Substitutions in a minibinder against a YlbF family regulator

An arginine on a loop stood out in an otherwise mostly helical site on the target, a YlbF family regulator from an Oscillospiraceae bacterium. All structures and changes in binding described here were computed, and none was measured.

Target sequence: MDIIELSRELGRKIQQEESYVALQEANKAVEADEALQALIGEFNLHKLQLNEKLTAAERDEEAIKELNTKMRTLYADIMANDSMIKLNEAKNTFDGIMQRVFAIVSNSANGEDPNTTDYHACTGSCSTCGGCH

Starting binder, 85 residues: SLKRALERLLEEAKSMTADEAAEALRRYARRVEESPEASPQQKKKASALFDVRLEDIEEASGEPEAARKELVLTSIPIALIVLFN

Co-folded model of the target and the binder:
Amino acid sequence: MDIIELSRELGRKIQQEESYVALQEANKAVEADEALQALIGEFNLHKLQLNEKLTAAERDEEAIKELNTKMRTLYADIMANDSMIKLNEAKNTFDGIMQRVFAIVSNSANGEDPNTTDYHACTGSCSTCGGCH
Amino acid sequence: SLKRALERLLEEAKSMTADEAAEALRRYARRVEESPEASPQQKKKASALFDVRLEDIEEASGEPEAARKELVLTSIPIALIVLFN
Repeated sequence: MDIIELSRELGRKIQQEESYVALQEANKAVEADEALQALIGEFNLHKLQLNEKLTAAERDEEAIKELNTKMRTLYADIMANDSMIKLNEAKNTFDGIMQRVFAIVSNSANGEDPNTTDYHACTGSCSTCGGCH
Repeated sequence: SLKRALERLLEEAKSMTADEAAEALRRYARRVEESPEASPQQKKKASALFDVRLEDIEEASGEPEAARKELVLTSIPIALIVLFN
């Protein structure tokens, strides 16, 4: 099996990960959660209004403060939503797995031992992390 | 990059006091203002946003540490969305 076929096998295994499946299900739940979608819609409306105020010729500081406060409250409500919590948990788990997969492949391509290399956190030295992945 | 620096600040601020996080945000605001990477439009938006946000944080100086910390931590994601999206 050549390197391209191994990469396709890896892709199939990634889609079999429990966290991948959970992420797909969580995305569907977010799309179906009408209360959450209403919060997101309201947040996006205030985002457009804030961008308008931030680029205006005259700075309306009270409007910027009010919009910022409303968006902060909405952001907290969105992040506390159960569908959103499940999405973020699945995303964090899946991203962690993918971070390790990419690190092993990238580190091996840079000469590290594939049998022992793994992800290591960037500790302020980008040269050891291959660009602070 | 300016975006990655703000993302890093969001993570680092979790382990800071509210005063430390506010000072780090003030340093970030100066970095944007002085950066050749930032467009004039980004500098205008950042100036408007951070002047108001830092004032809000200073006005909260008499509130409990947990409330002040929440103000900073929820403010940074809004800044990320507004400045880089």

Binder helix 3 ran past that arginine, R59, and along target N51, L54, E61, K65 and N68. Binder helix 4 lay against target F43, K47, M71, R72 and Y75. Each round began from the working design, the best one so far.

Round 1 tried R4F/E59P. Binder R4, in helix 1, had no steady target contact, while E59, in helix 3, formed a salt bridge with target K65. With both substitutions in place, predicted binding was far weaker than for the starting design, which was retained. No reliable pose emerged. Proline removes the charge and may have disrupted the helix, but its effect could not be separated from that of R4F.

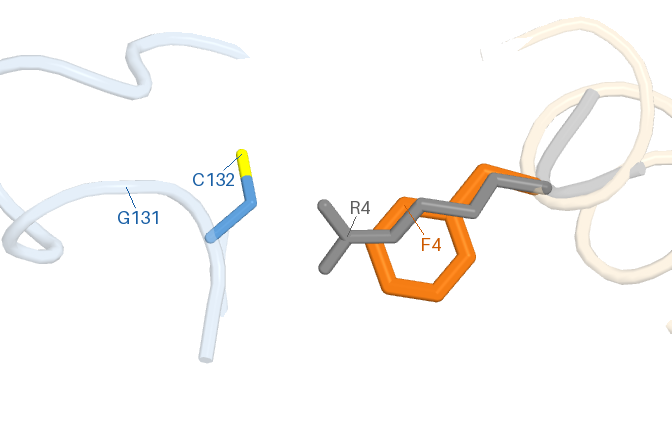
R4F laid onto the earlier pose, with the old side chain gray, the new one orange, and target G131 and C132 blue. Each close-up shows one of several predicted models, with close polar atoms joined by dashes; only those that persist from model to model count as bonds in the text.

Round 2 made P77A in helix 4, where the proline rested on target Y75. The variant was predicted to bind more tightly and became the working design. Alanine kept that contact, binder V82 gained target L50, and binder K45 lost target T55. Alanine probably allowed a more regular helix while remaining small enough to fit against the tyrosine.

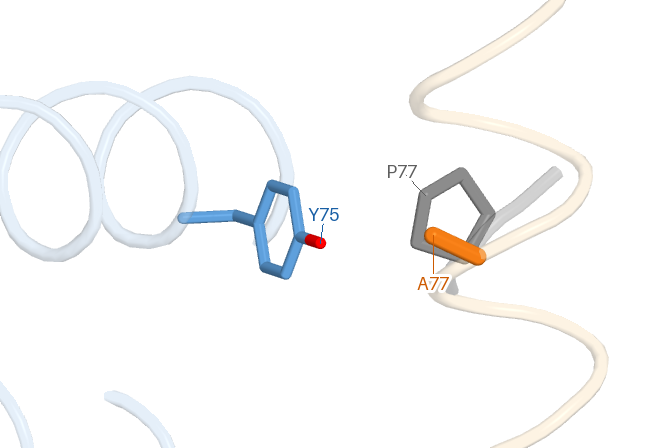
P77A beside target Y75.

Round 3 combined E55R/S75Y, in helices 3 and 4, where neither old residue touched the target consistently. The modelled grip on the target tightened, and both substitutions were carried forward. Binder R55 formed a salt bridge with target E61, binder Y75 lay against target N68 and R72, and binder R53 no longer sat near the like charge of R72. Better charge matching, added packing or both could account for the gain.

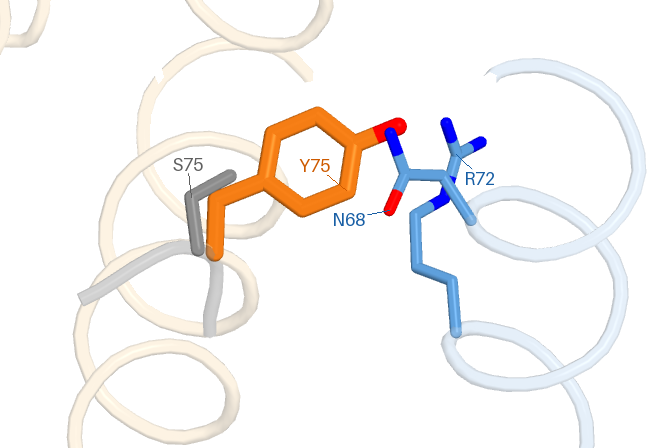
S75Y with target N68 and R72.

Round 4 tested L80I, at a helix 4 position with no lasting target contact. In its presence, predicted binding appeared unaffected, and leucine stayed. Isoleucine did not engage the target either, and the loss of packing between binder I81 and target K47 seemed to cost little.

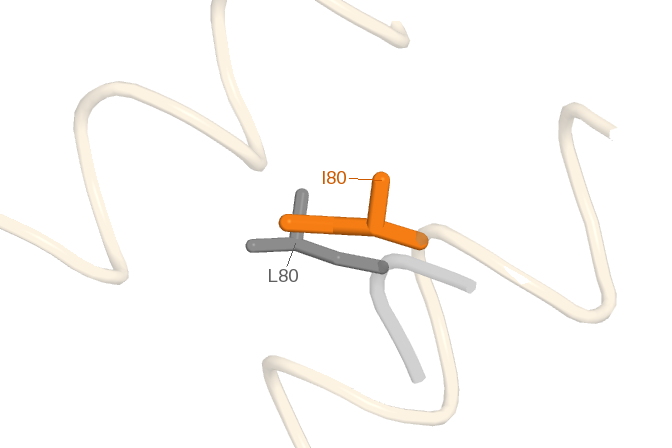
L80I, with no target residue near enough to draw.

Round 5 made K45R in helix 3, where lysine hydrogen-bonded to target N51 and leaned on L54. Placed in the working design, it left computed binding where it was and was not adopted. Arginine preserved both contacts and added target T55, suggesting that either long, basic side chain could serve.

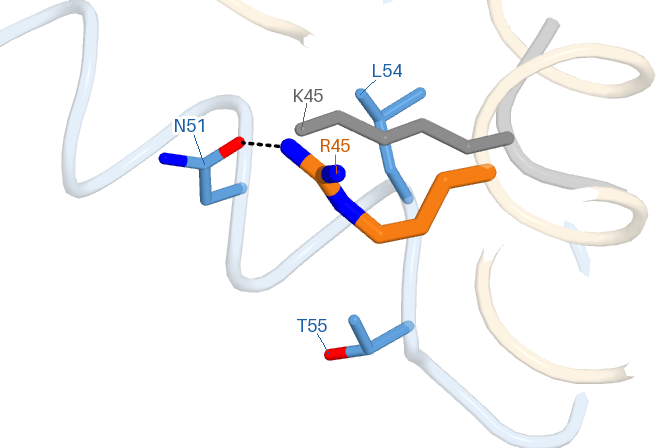
K45R with target N51, L54 and T55.

Round 6 tried L49H, at a helix 3 leucine that sat against target L54. With histidine introduced, predicted affinity fell sharply, so leucine was kept. Histidine still touched L54, and the contacts alone did not explain the drop. A rigid, polar ring may have been a poor partner for the target's nonpolar leucine.

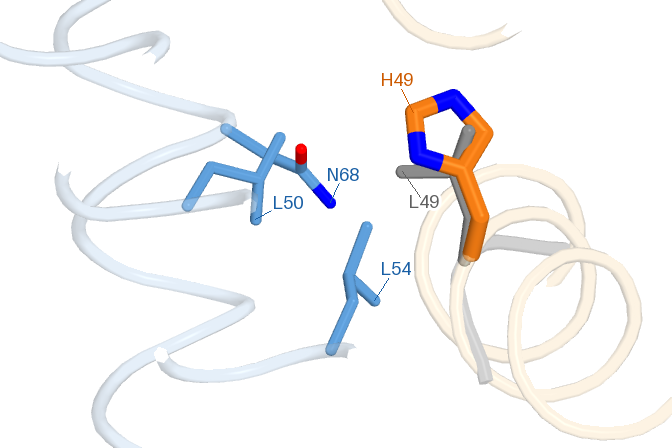
L49H among target L50, L54 and N68.

Round 7 paired L49M/R55T, replacing the same leucine and the arginine that bridged to target E61. With these in place, modelled binding was weaker than for the working design, and both were dropped. Methionine still met target L54 and binder Y75 gained a hydrogen bond to target R72, but threonine made no steady contact. The missing salt bridge was a plausible cause, although methionine may also have fitted less well.

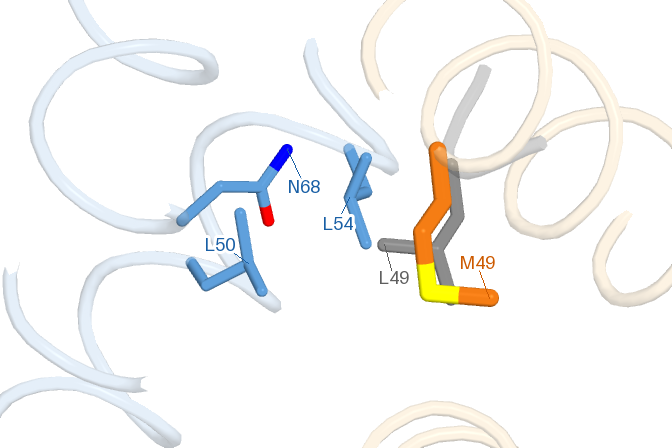
L49M among target L50, L54 and N68.

Round 8 made E58D, shortening a helix 3 side chain that had no regular partner on the target. The variant was predicted to be on par with the working design and was set aside. Aspartate kept the charge and likewise found no partner, which probably explained the result. Binder I81 again lost target K47 without evident penalty.

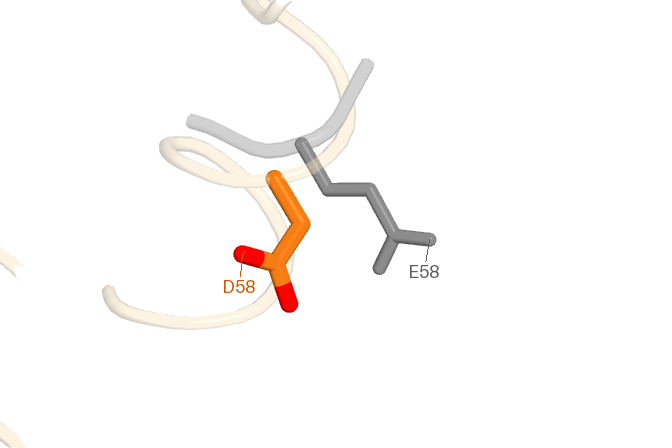
E58D, with no target residue within drawing range.

Round 9 tested R53M in helix 3, where arginine both hydrogen-bonded to and lay against target N68. The predicted grip tightened, and M53 entered the working design. Methionine kept the packing without the hydrogen bond, while binder Y75 gained a hydrogen bond to target R72 and binder I78 lost target Y75. A neutral side chain may have been easier to accommodate on a surface bearing the positive charges of target K65 and R72.

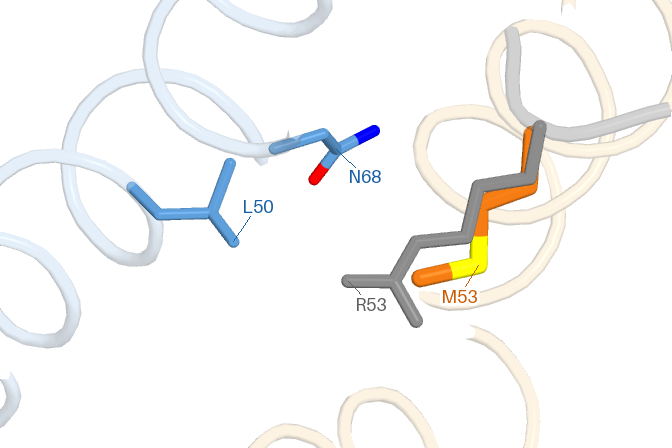
R53M with target L50 and N68.

Round 10 combined K45M/V82L. Binder K45 had contacted target N51 and L54, and V82, in helix 4, had touched target L50. In the presence of the pair, computed binding appeared diminished, and neither was kept. Methionine met target L54 and T55 but lost the hydrogen bond to N51, and leucine reached target K47 as well as L50. Binder A48 lost target L54. Either the lost polar contact or crowding by leucine could have been responsible.

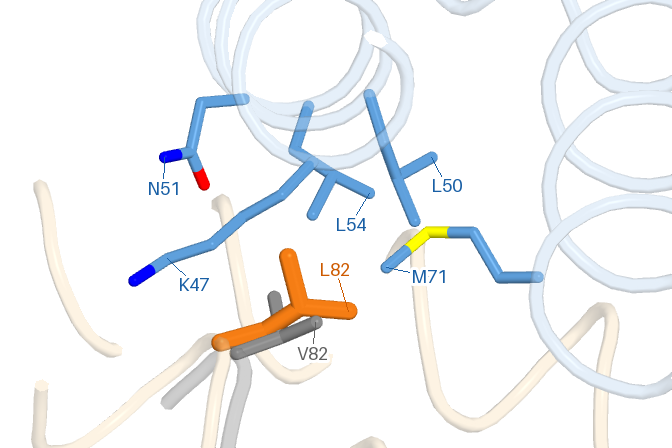
V82L with target K47, L50, N51, L54 and M71.

Round 11 made I78Y in helix 4, where isoleucine nestled against target F43, M71 and R72. Placed in the working design, it shifted predicted binding very unfavorably and was discarded. Tyrosine retained F43 and M71 and hydrogen-bonded to target N68. Binder M53 lost N68, binder D56 switched its salt bridge from target K65 to R72, and binder K44 gained target T55. The large, polar-tipped ring probably overfilled the space and disturbed its neighbors.

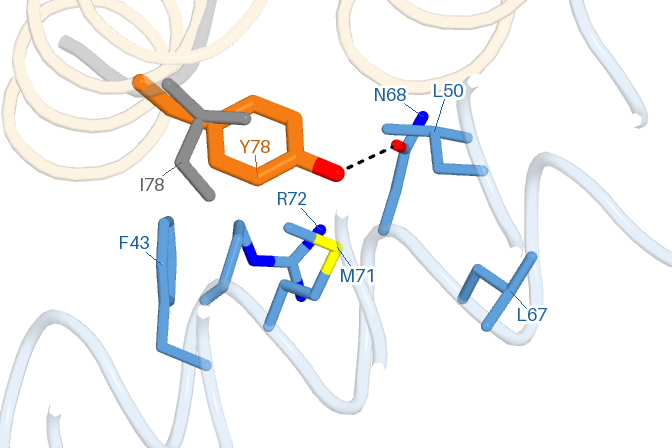
I78Y among target F43, L50, L67, N68, M71 and R72.

Round 12 tried M53Y/I78V, replacing the methionine on target N68 and the isoleucine on target F43, M71 and R72. With these introduced, expected affinity fell, and the working design stood. Tyrosine still touched N68, but valine met only target Y75. Binder D56 and Y75 gained hydrogen bonds to N68, while binder S47, V52 and D56 lost target R59, E61 and K65, respectively. Valine may have been too short for the nonpolar patch, or tyrosine may have displaced helix 3.

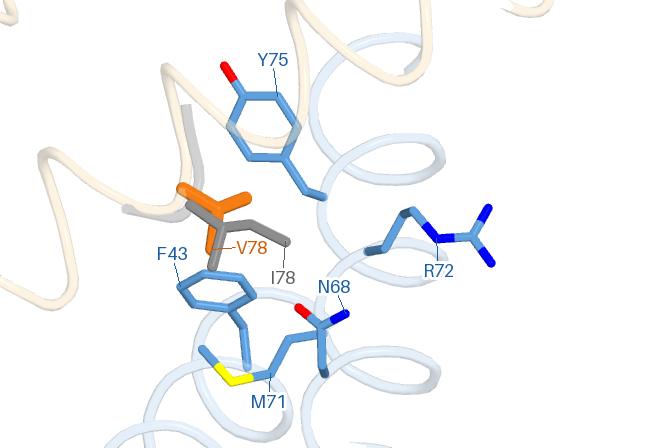
I78V with target F43, N68, M71, R72 and Y75.

Round 13 made Y75N in the binder, whose tyrosine lay across target N68 and R72 and hydrogen-bonded to the latter. With asparagine in place, predicted binding was about the same, and tyrosine stayed. Asparagine hydrogen-bonded to both residues, binder D56 gained a salt bridge to target R72, and binder A48 lost target L54. Polar contacts apparently made up for the ring's packing.

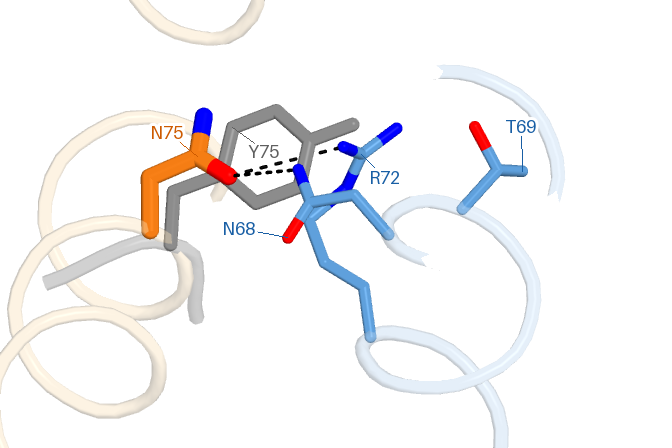
Binder Y75N with target N68, T69 and R72.

Round 14 tested D51S in helix 3, where aspartate formed a salt bridge with target R59. The variant was computed to bind about as well as the working design and was not taken forward. Serine only grazed target R59 and E61. The bridge may have been worth little because water competed for its charges.

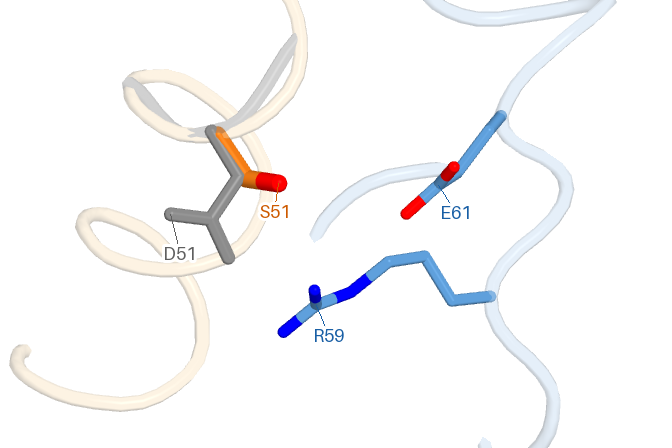
D51S near target R59 and E61.

Round 15 paired D56A/V82Q. Binder D56, in helix 3, had bridged to target K65, and V82 had rested on target L50. The modelled grip loosened greatly, and the pair was rejected. The pose shifted, with alanine making no steady contact and glutamine merely brushing target N44 and K47. Binder S47, A48 and V52 lost target R59, L54 and E61, respectively. Losing the salt bridge, the nonpolar contact or both may have unseated the binder.

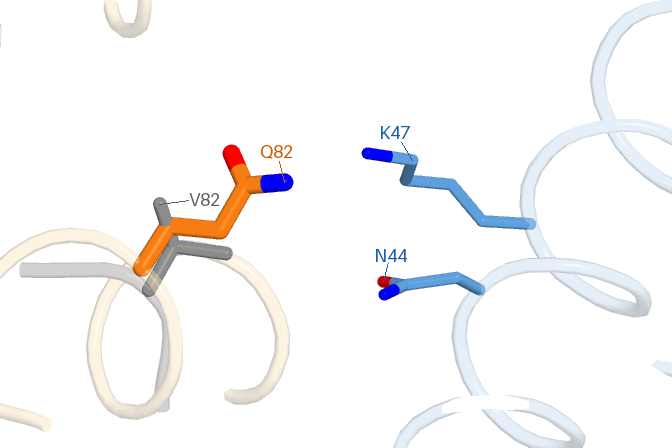
V82Q near target N44 and K47, with the old binder laid onto the new pose.

Round 16 made K44R in helix 3, where lysine hydrogen-bonded to the backbone of target A56. In its presence, predicted binding appeared unchanged, and lysine was retained. Arginine only skimmed target R59, suggesting that the bond to the loop contributed little.

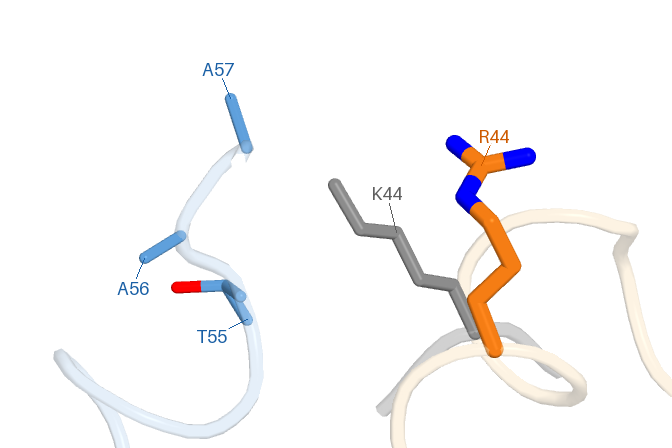
K44R beside target T55, A56 and A57.

The best design overall carried R53M/E55R/S75Y/P77A. It had a confidently modelled interface and was predicted to bind far better than the start.

Final sequence: SLKRALERLLEEAKSMTADEAAEALRRYARRVEESPEASPQQKKKASALFDVMLRDIEEASGEPEAARKELVLTYIAIALIVLFN

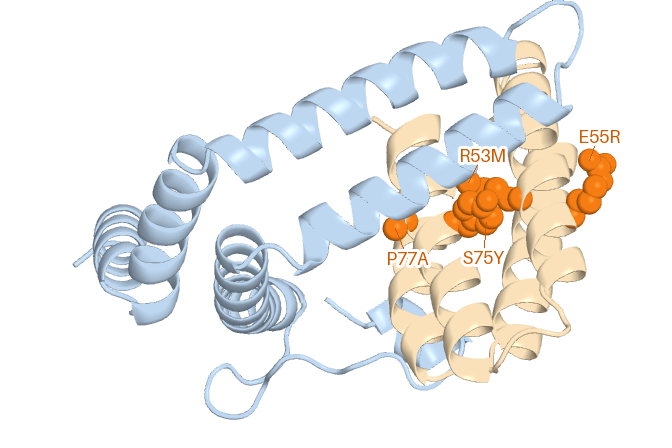
The final complex, with the target pale blue, the binder pale orange, and side chains that differ from the start as orange spheres.

The predictions favored medium-sized nonpolar side chains at the heart of the interface: binder L49 against target L54, and I78 against target F43 and M71. They also preferred methionine to arginine at binder 53, beside target N68, and alanine to proline at binder 77, against target Y75. On evidence from paired substitutions only, they favored binder V82 on target L50, R55 opposite target E61, and acidic D56 and E59 opposite target K65.

There was latitude for lysine or arginine at binder 44 and 45, aspartate or serine at 51, and tyrosine or asparagine at 75. The clearest things to avoid were histidine at binder 49 and tyrosine at 78. Proline within helix 3 and a polar residue at binder 82 were also suspect, although neither was tested alone.